Q: The target is a DUF7718 domain-containing protein from a Chloroflexota bacterium: MRHVEFRRLLEDNIALRVEFDSERGRIIHFVAQLECQFDDDETWIAVVRYDTAHGYAHRDTMHPHQREEKTRMTMQDYNEAFTMAVNDIVGRRREYYRRYETWLKK

The starting antibody Fv is: VH: EVQLQQSGADLVKPGASVKLSCTASGFTDNDYFMHWVKQRPEQGLEWIGRIYIGSGRTKYDPKFQGKATITTDTSSNTAYLQLSSLTSEDTAVYYCASLGELPAPGFAYWGQGTSVTVSS VL: DIQMTQSPASLSASVGETVTITCRASGNIINNLAWYQQKQGKSPQLLVYSTDNLADGVPSRFSGSGSGTQYSLKINSLQPEDFGSYYCQHGDIQRYTFGGGTKLEIK

Folding the sequences together gives this model.
């Protein structure tokens, strides 16, 4: 079993965190998470997380004042789900940033 | 493909300033970082800092705060490293570097290096 | 503030030998380690990221390993083009720290 884990900056206040376990090129578990810094706070806050907790791929939408919202992904293949998760985070990072920022202000 | 081209070697006097350039090609937009790395003769590598090209925002290693200033000119795809109040400790090769293809980390692209010599 | 201690500082080996270079962190760096090769007069080149992932185009005779505070780069069956300097690097997206380097010379 192979384990991969890293973080990478997408912008000066937006980062991608990746973790996955794989066997023979197949992903068994993964996390792909968007992390952001807001205003002058140097704390990194999870904003969106894709993971395979509970035995299926899903997206958690984080909220500063409410419970997270879970959305099940439609694909069953974890390699495909992971690729889609990373592409979504990278492509929509600014949308997710602005949405969370709005929620912080109530 | 990404390529980073740096300015030529400089010979400078103590107390002066120098401004090095790094011109990028192969990026499709301003959504990338440029990093600067110092290598003194027969010594290792030291990270100086970075700039996000899309915003011009910078971050520095504390050791280079006040010594180094990183800027960008997005119209020419060029990042700059200015070194002030030069001493013999600033004699080094300076590299620009950038991250590789998403999502993997690591400095995949490097300029050829610019030699700065501070005469005593 | 994480410091990286790389050993050995220099190493002599023959073509065909297997060598191991080590990198020790002053604190736990959770697999967040890269390796670079620098041939004399050239820019560094990324070999390994996230402890054990080979960069594109890097031969399979290179391998990385480690966890916690102890990390290694192994080069199996050395080739003439493998001689040069090697650096480990820790990066916590906010700051980057390189090891002191290992000069690998032909015996």
């Amino acid at each position: 079993m192979r384990h991969v884990e890293f973080r990478r900056l997408l912008e000066d206040n937006i980062a991608l965190r990746v973790e996955f376990d794989s066997e023979r090129g197949r992903i068994i578990h993964f996390v792909a998470q968007l992390e952001c810094q807001f205003d002058d706070d140097e704390t990194w806050i999870a904003v969106v997380r894709y993971d395979t907790a509970h035995g299926y791929a899903h997206r958690d939408t984080m909220h500063p004042h409410q419970r997270e919202e879970k959305t099940r992904m439609t694909m069953q293949d974890y390699n495909e789900a992971f690729t889609m998760a990373v592409n979504d985070i990278v492509g929509r990072r600014r949308e997710y940033y602005r949405r969370y920022e709005t929620w912080l202000k109530k | 493909e990404v390529q980073l081209q740096q300015s030529g070697a400089d010979l400078v006097k103590p107390g002066a300033s120098v401004k090095l350039s790094c011109t990028a090609s192969g990026f499709t937009d301003n959504d990338y970082f440029m990093h600067w790395v110092k290598q003194r003769p027969e010594q290792g590598l030291e990270w100086i800092g970075r700039i996000y090209i899309g915003s011009g925002r910078t971050k520095y290693d504390p050791k280079f705060q006040g010594k180094a200033t990183i800027t960008t000119d997005t119209s020419s795809n060029t990042a700059y490293l200015q070194l002030s109040s030069l001493t013999s400790e600033d004699t080094a090769v300076y590299y620009c570097a950038s991250l590789g293809e998403l999502p993997a980390p690591g400095f995949a692209y490097w300029g050829q290096g610019t030699s700065v010599t501070v005469s005593s | 503030d994480i410091q990286m201690t790389q050993s050995p500082a220099s190493l002599s080996a023959s073509v065909g030998e297997t060598v191991t270079i080590t990198c020790r962190a002053s604190g736990n760096i959770i697999n967040n380690l890269a390796w670079y090769q620098q041939k004399q007069g050239k820019s560094p080149q990324l070999l390994v990221y996230s402890t054990d992932n080979l960069a594109d185009g890097v031969p399979s005779r290179f391998s990385g390993s480690g966890s916690g505070t102890q990390y290694s780069l192994k080069i199996n069956s050395l080739q003439p083009e493998d001689f040069g300097s090697y650096y480990c690097q820790h990066g916590d997206i906010q700051r980057y720290t390189f090891g002191g380097g290992t000069k690998l010379e032909i015996k």

How does it sit?

A: Binder residues carry VH or VL, numbered sequentially along each chain; unprefixed residues are the target's. CDR-H3 makes backbone hydrogen bonds to a strand at Arg8, VH Phe33 covers Leu9 through Asp12, and VL Asp92 pairs with Arg7. All structures and binding changes here are computed, not measured.

Q: What does VH Ser55Thr + VL Ile30Leu + VL Asp52Ser do?

A: The original residues graze Asp12, Glu5 and Arg2/His3, respectively. The predicted effect is neutral, so the parent, the best design so far, stays. The replacements remain peripheral.

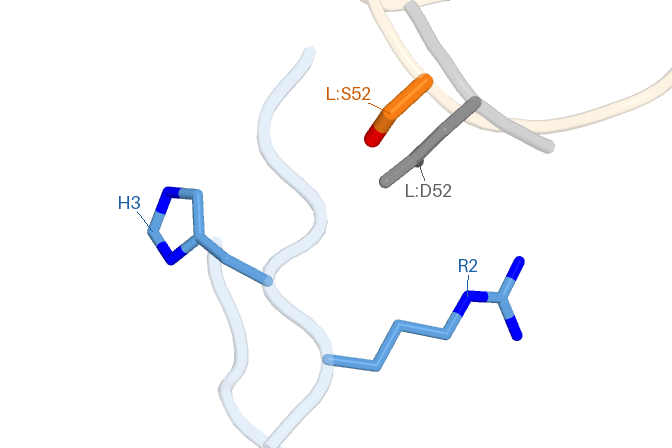
VL Asp52Ser beside Arg2 and His3, with the old side chain gray, the new orange and target residues blue. These views use one predicted model apiece and draw its polar contacts as dashes; the text follows the consensus of the predictions, so the two can differ.

Q: And VH Pro105Gln + VL Ile30Val + VL Gln94Asp?

A: The proline rests on Phe6, the isoleucine brushes Glu5, and the glutamine meets Trp44. This step is computed to be favorable and becomes the parent. VH Gln105 keeps Phe6, VL Asp94 leaves Trp44, and VL Val30 settles against His3 and Glu5, perhaps outweighing hydrogen bonds lost elsewhere.

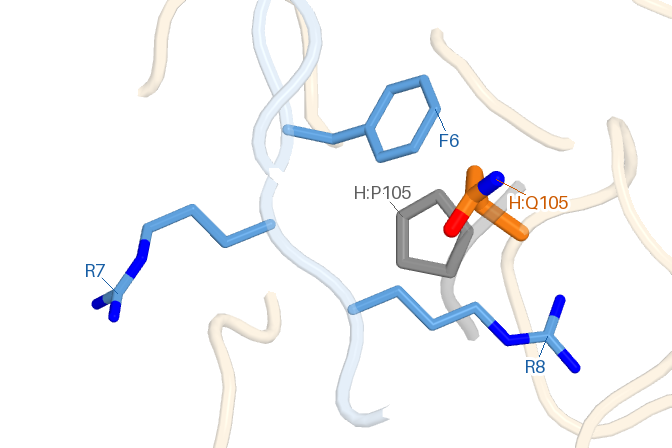
VH Pro105Gln with Phe6, Arg7 and Arg8.

Q: What about VH Asp31Thr + VH Ala104Trp + VL Asn32Ser?

A: VH Asp31 salt-bridges Arg93 and Arg94, VH Ala104's backbone bonds to Arg8, and VL Asn32 skims Glu5 and Phe6. The predicted effect is strongly negative, with no reliable placement. Lost charge pairing or tryptophan's bulk could be responsible.

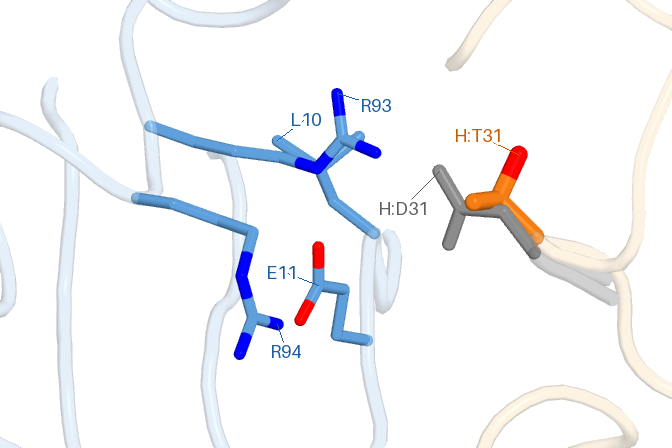
VH Asp31Thr near Glu11, Arg93 and Arg94.

Q: How does VH Arg57Lys + VL Asn53Thr fare?

A: The arginine salt-bridges Asp12; the asparagine grazes Arg2. The predicted effect is positive, and both carry forward. VH Lys57 touches Asp12 without the bridge, while VL Val30 gains a backbone bond to Glu5. The mutated residues' own contacts don't explain the gain.

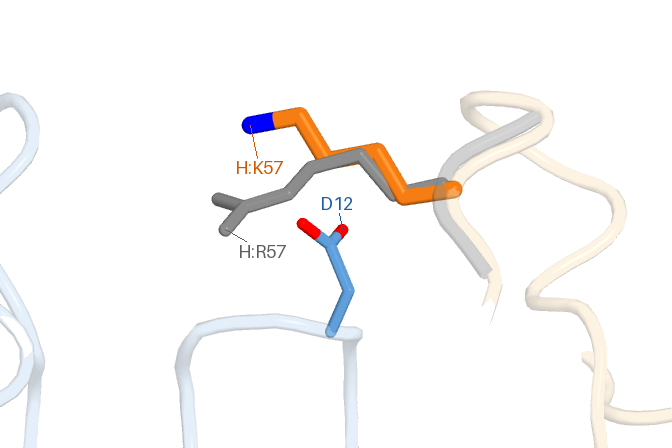
VH Arg57Lys beside Asp12.

Q: And VH Phe33Pro + VH Gly100Ser + VL Thr53Ile?

A: VH Phe33 spans Leu9 through Asp12, VH Gly100's backbone bonds to Arg8, and VL Thr53 brushes Arg2. The combination is computed to be highly unfavorable, and its pose is uncertain. Removing the ring or crowding the glycine's position may disrupt strand recognition.

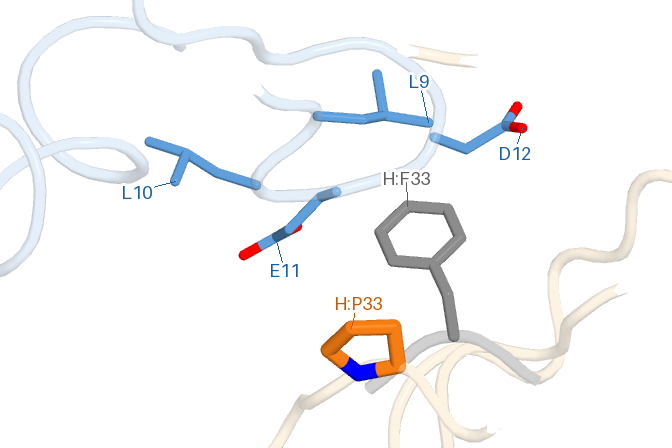
VH Phe33Pro with Leu9 through Asp12.

Q: What comes of VH Pro103Phe + VL Asn31Thr?

A: In this parent the proline lacks steady contacts, and the asparagine bonds to His3's backbone. The pair is computed to be favorable and is kept. VH Phe103 reaches Phe6, Phe82 and Val86, plausibly burying a hydrophobic patch between strand and helix. VL Thr31 only grazes Glu5.

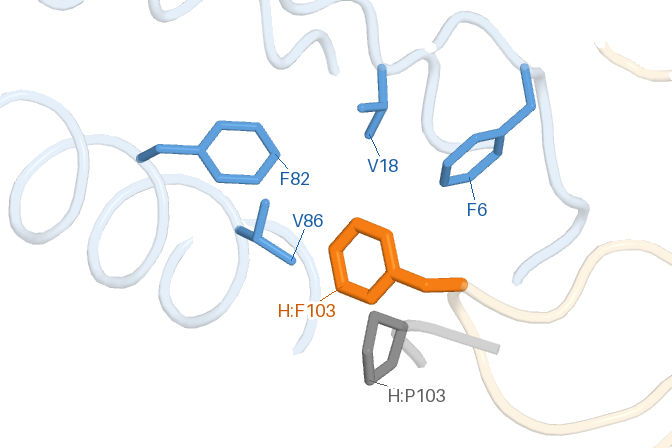
VH Pro103Phe among Phe6, Val18, Phe82 and Val86.

Q: And VH Arg50Tyr + VH Tyr52Arg + VL Asn32Thr?

A: VH Arg50 bonds to Asp12's backbone, VH Tyr52 lies against Glu11 and Asp12, and VL Asn32 skims Glu5 and Phe6. The predicted effect is sharply negative. VH Arg52 bridges Glu11 and Asp12 but approaches Arg94, while VH Tyr50 meets Leu9 instead of Asp12. Repulsion and lost contacts may outweigh the new bridges.

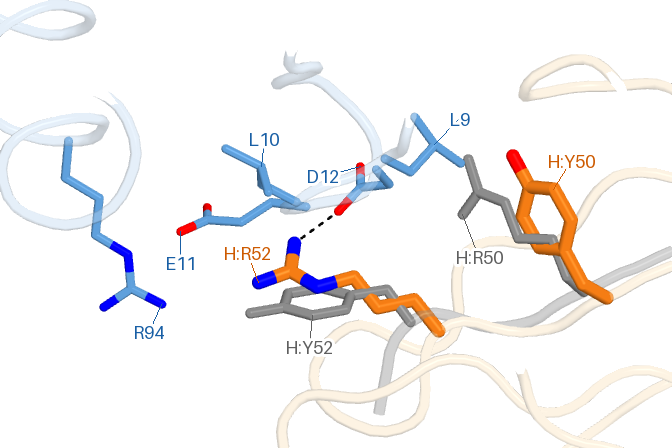
VH Arg50Tyr + VH Tyr52Arg near Leu9, Glu11, Asp12 and Arg94.

Q: What about VH Asp31Lys + VH Arg50Asn?

A: The aspartate pairs with Arg93; the arginine holds Asp12. This is computed to be very unfavorable, leaving no dependable pose. Lysine might repel Arg93 and Arg94, though either mutation could be responsible.

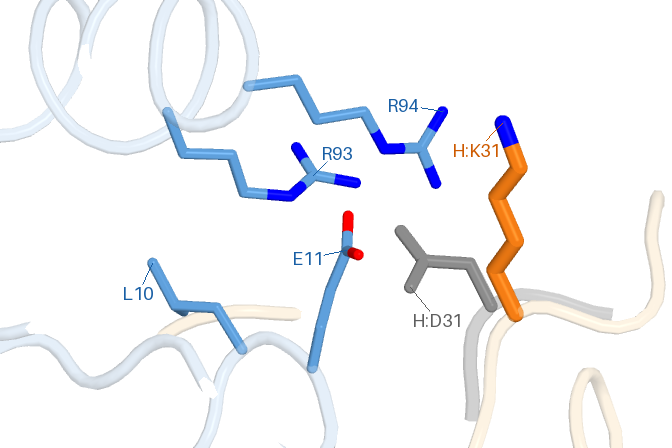
VH Asp31Lys near Glu11, Arg93 and Arg94.

Q: And VH Tyr52Phe + VH Glu101Pro?

A: The tyrosine contacts Glu11 and Asp12; the glutamate's backbone bonds to Arg8. The predicted effect is neutral, and the parent stays. Both interactions survive, suggesting neither needs the hydroxyl or carboxylate.

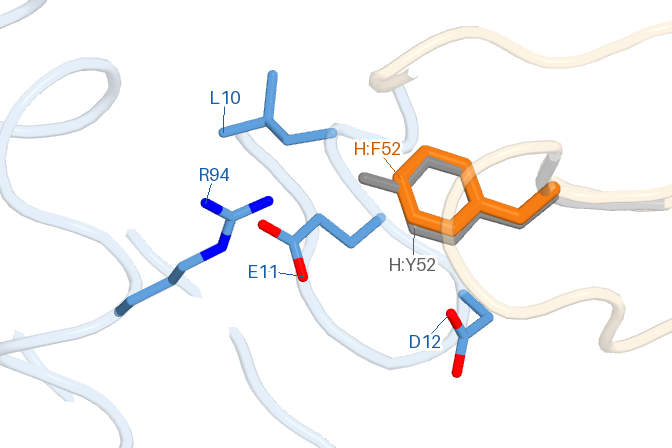
VH Tyr52Phe beside Glu11 and Asp12.

Q: What of VH Tyr52Phe + VL Val30Gly?

A: The tyrosine sits as before, and the valine rests on Glu5. Predicted binding is essentially unchanged, so neither is kept. Glycine loosens that contact, but VL Thr31 gains His3 packing and a bond to Glu5's backbone, possibly compensating.

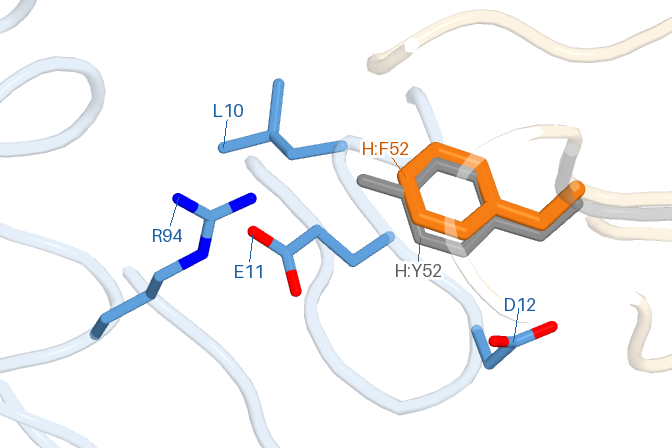
VH Tyr52Phe with Leu10, Glu11, Asp12 and Arg94.

Q: And VH Tyr52Phe + VH Thr58Ala + VH Ala104Val?

A: Besides the same tyrosine, this replaces a threonine without steady contacts and an alanine grazing Arg8. It is computed to be neutral and is dropped. VH Val104's backbone bonds to Arg8 while VH Leu102 loses its packing there, perhaps an even trade.

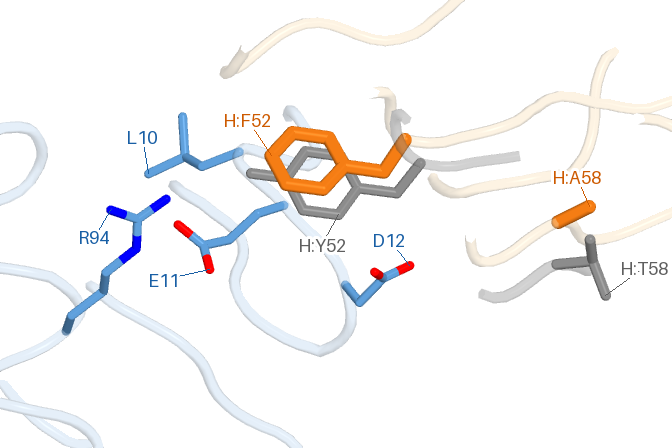
VH Tyr52Phe + VH Thr58Ala, shown with Glu11 and Asp12.

Q: How about VH Tyr52Leu + VH Leu102Tyr + VL Asp92Ala?

A: VH Tyr52 meets Glu11 and Asp12, VH Leu102 holds Arg8 and Leu16, and VL Asp92 bridges Arg7. The predicted effect is strongly negative. The pose shifts: VH Tyr102 meets Val90, VH Leu52 keeps only Glu11, and the Arg7 bridge disappears, probably loosening the modelled grip on the strand.

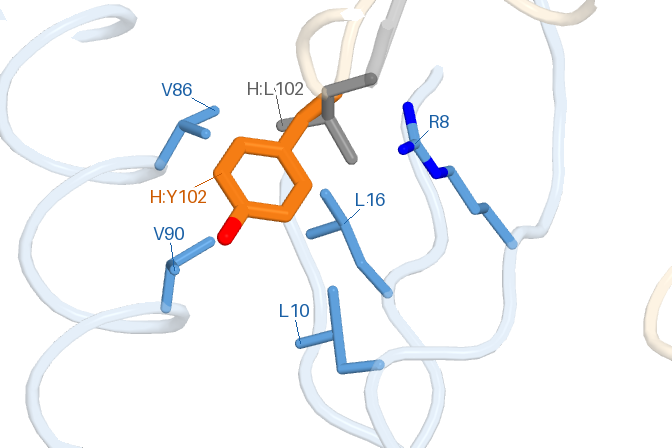
VH Leu102Tyr among Arg8, Leu16 and Val90.

Q: And VH Arg50Asn + VH Lys57Arg + VH Phe103Trp?

A: The first two positions touch Asp12; the third covers Phe6, Phe82 and Val86. The step is computed to be highly unfavorable, with no trustworthy placement. Earlier parents tolerate VH Arg57, so suspicion falls on losing VH Arg50 or enlarging the ring.

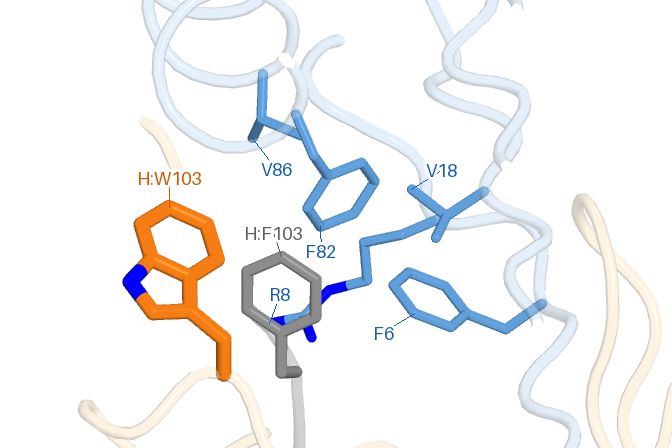
VH Phe103Trp, overlaid on the parent's pose, with Phe6, Phe82 and Val86.

Q: What does VH Glu101Pro + VL Val30Gly + VL Asn32Arg do?

A: The glutamate's backbone bonds to Arg8, the valine contacts Glu5, and the asparagine skims Glu5 and Phe6. The predicted effect is positive, making this the parent. VL Arg32 salt-bridges Glu5 and lies against Phe6. It is the likeliest contributor, since the other mutations appear in neutral steps, but it is never tested alone.

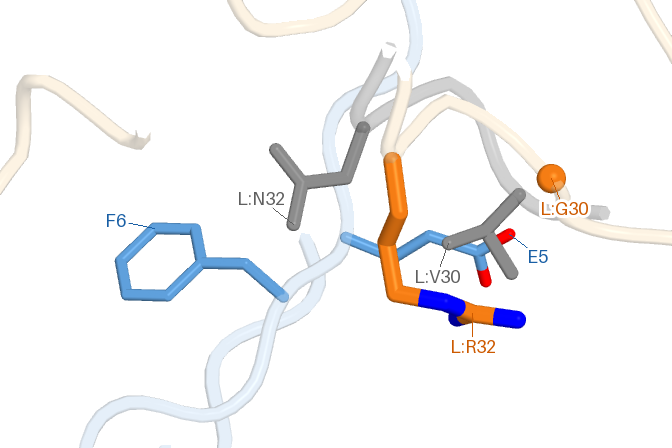
VL Val30Gly + VL Asn32Arg beside Glu5 and Phe6.

Q: And VH Ser55Thr + VH Pro101Gly?

A: The serine now hydrogen-bonds to Asp12, and the proline's backbone to Arg8. With a neutral predicted effect, the parent stands. Both bonds persist, consistent with needing only a hydroxyl and a backbone, respectively.

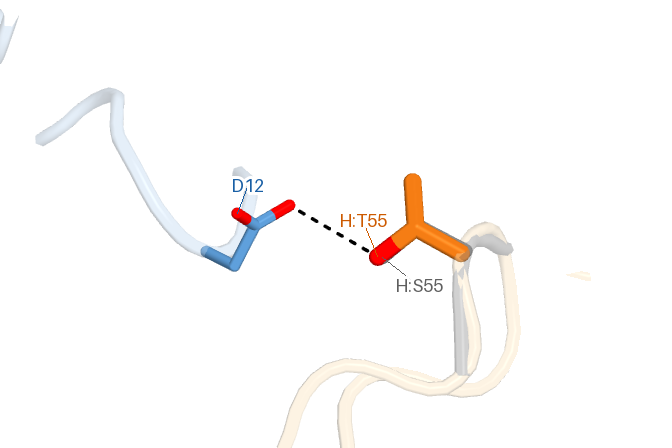
VH Ser55Thr beside Asp12.

Q: What about VH Gly100Tyr + VH Gln105Arg?

A: The glycine bonds to Arg8; the glutamine rests on Phe6. This is computed to be very unfavorable. VH Arg105 keeps Phe6 and bonds to Arg7's backbone, but VH Tyr100 loses the Arg8 bond. Together with the serine variant, this suggests little room for a side chain there.

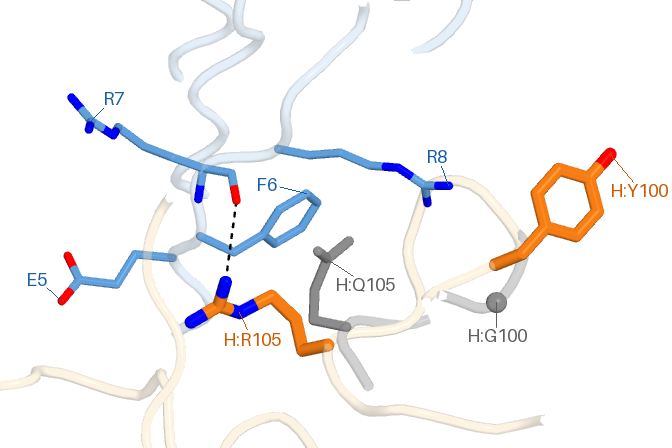
VH Gly100Tyr + VH Gln105Arg with Phe6, Arg7 and Arg8.

Q: Which design is best overall?

A: The one carrying VH Arg57Lys + Glu101Pro + Pro103Phe + Pro105Gln and VL Ile30Gly + Asn31Thr + Asn32Arg + Asn53Thr + Gln94Asp. Its predicted binding far exceeds the starting design's, with a confidently modelled interface.

Its sequence is: VH: EVQLQQSGADLVKPGASVKLSCTASGFTDNDYFMHWVKQRPEQGLEWIGRIYIGSGKTKYDPKFQGKATITTDTSSNTAYLQLSSLTSEDTAVYYCASLGPLFAQGFAYWGQGTSVTVSS VL: DIQMTQSPASLSASVGETVTITCRASGNIGTRLAWYQQKQGKSPQLLVYSTDTLADGVPSRFSGSGSGTQYSLKINSLQPEDFGSYYCQHGDIDRYTFGGGTKLEIK

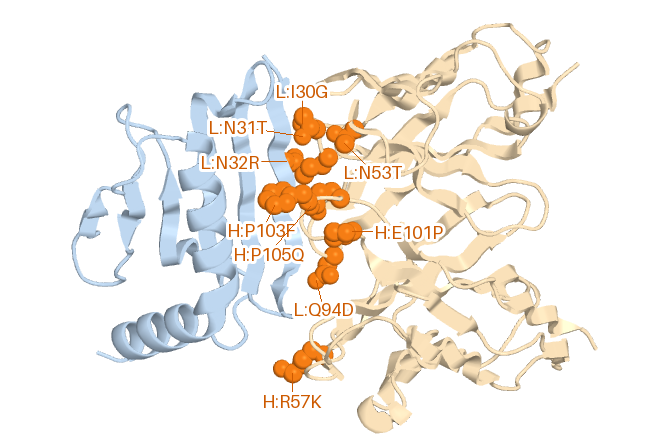
The final complex, with target pale blue, binder pale orange and side chains that differ from the start as orange spheres.

Q: What does this target want from a binder?

A: The predictions favor a CDR-H3 backbone hydrogen-bonded to Arg8, with glycine at VH 100, leucine at VH 102 against Leu16, and phenylalanine at VH 103 on Phe6, Phe82 and Val86. They favor aromatic rings at VH 33 and 52 along the strand, VH Arg50 beside Asp12, and complementary charges: VH Asp31 for Arg93, VL Asp92 for Arg7, and VL Arg32 for Glu5. VH 55 and 101 tolerate some variation.

They argue against removing those charges, stripping those rings, or enlarging VH 100, 102 or 103. Because the mutations come in groups, each single-position preference remains an inference.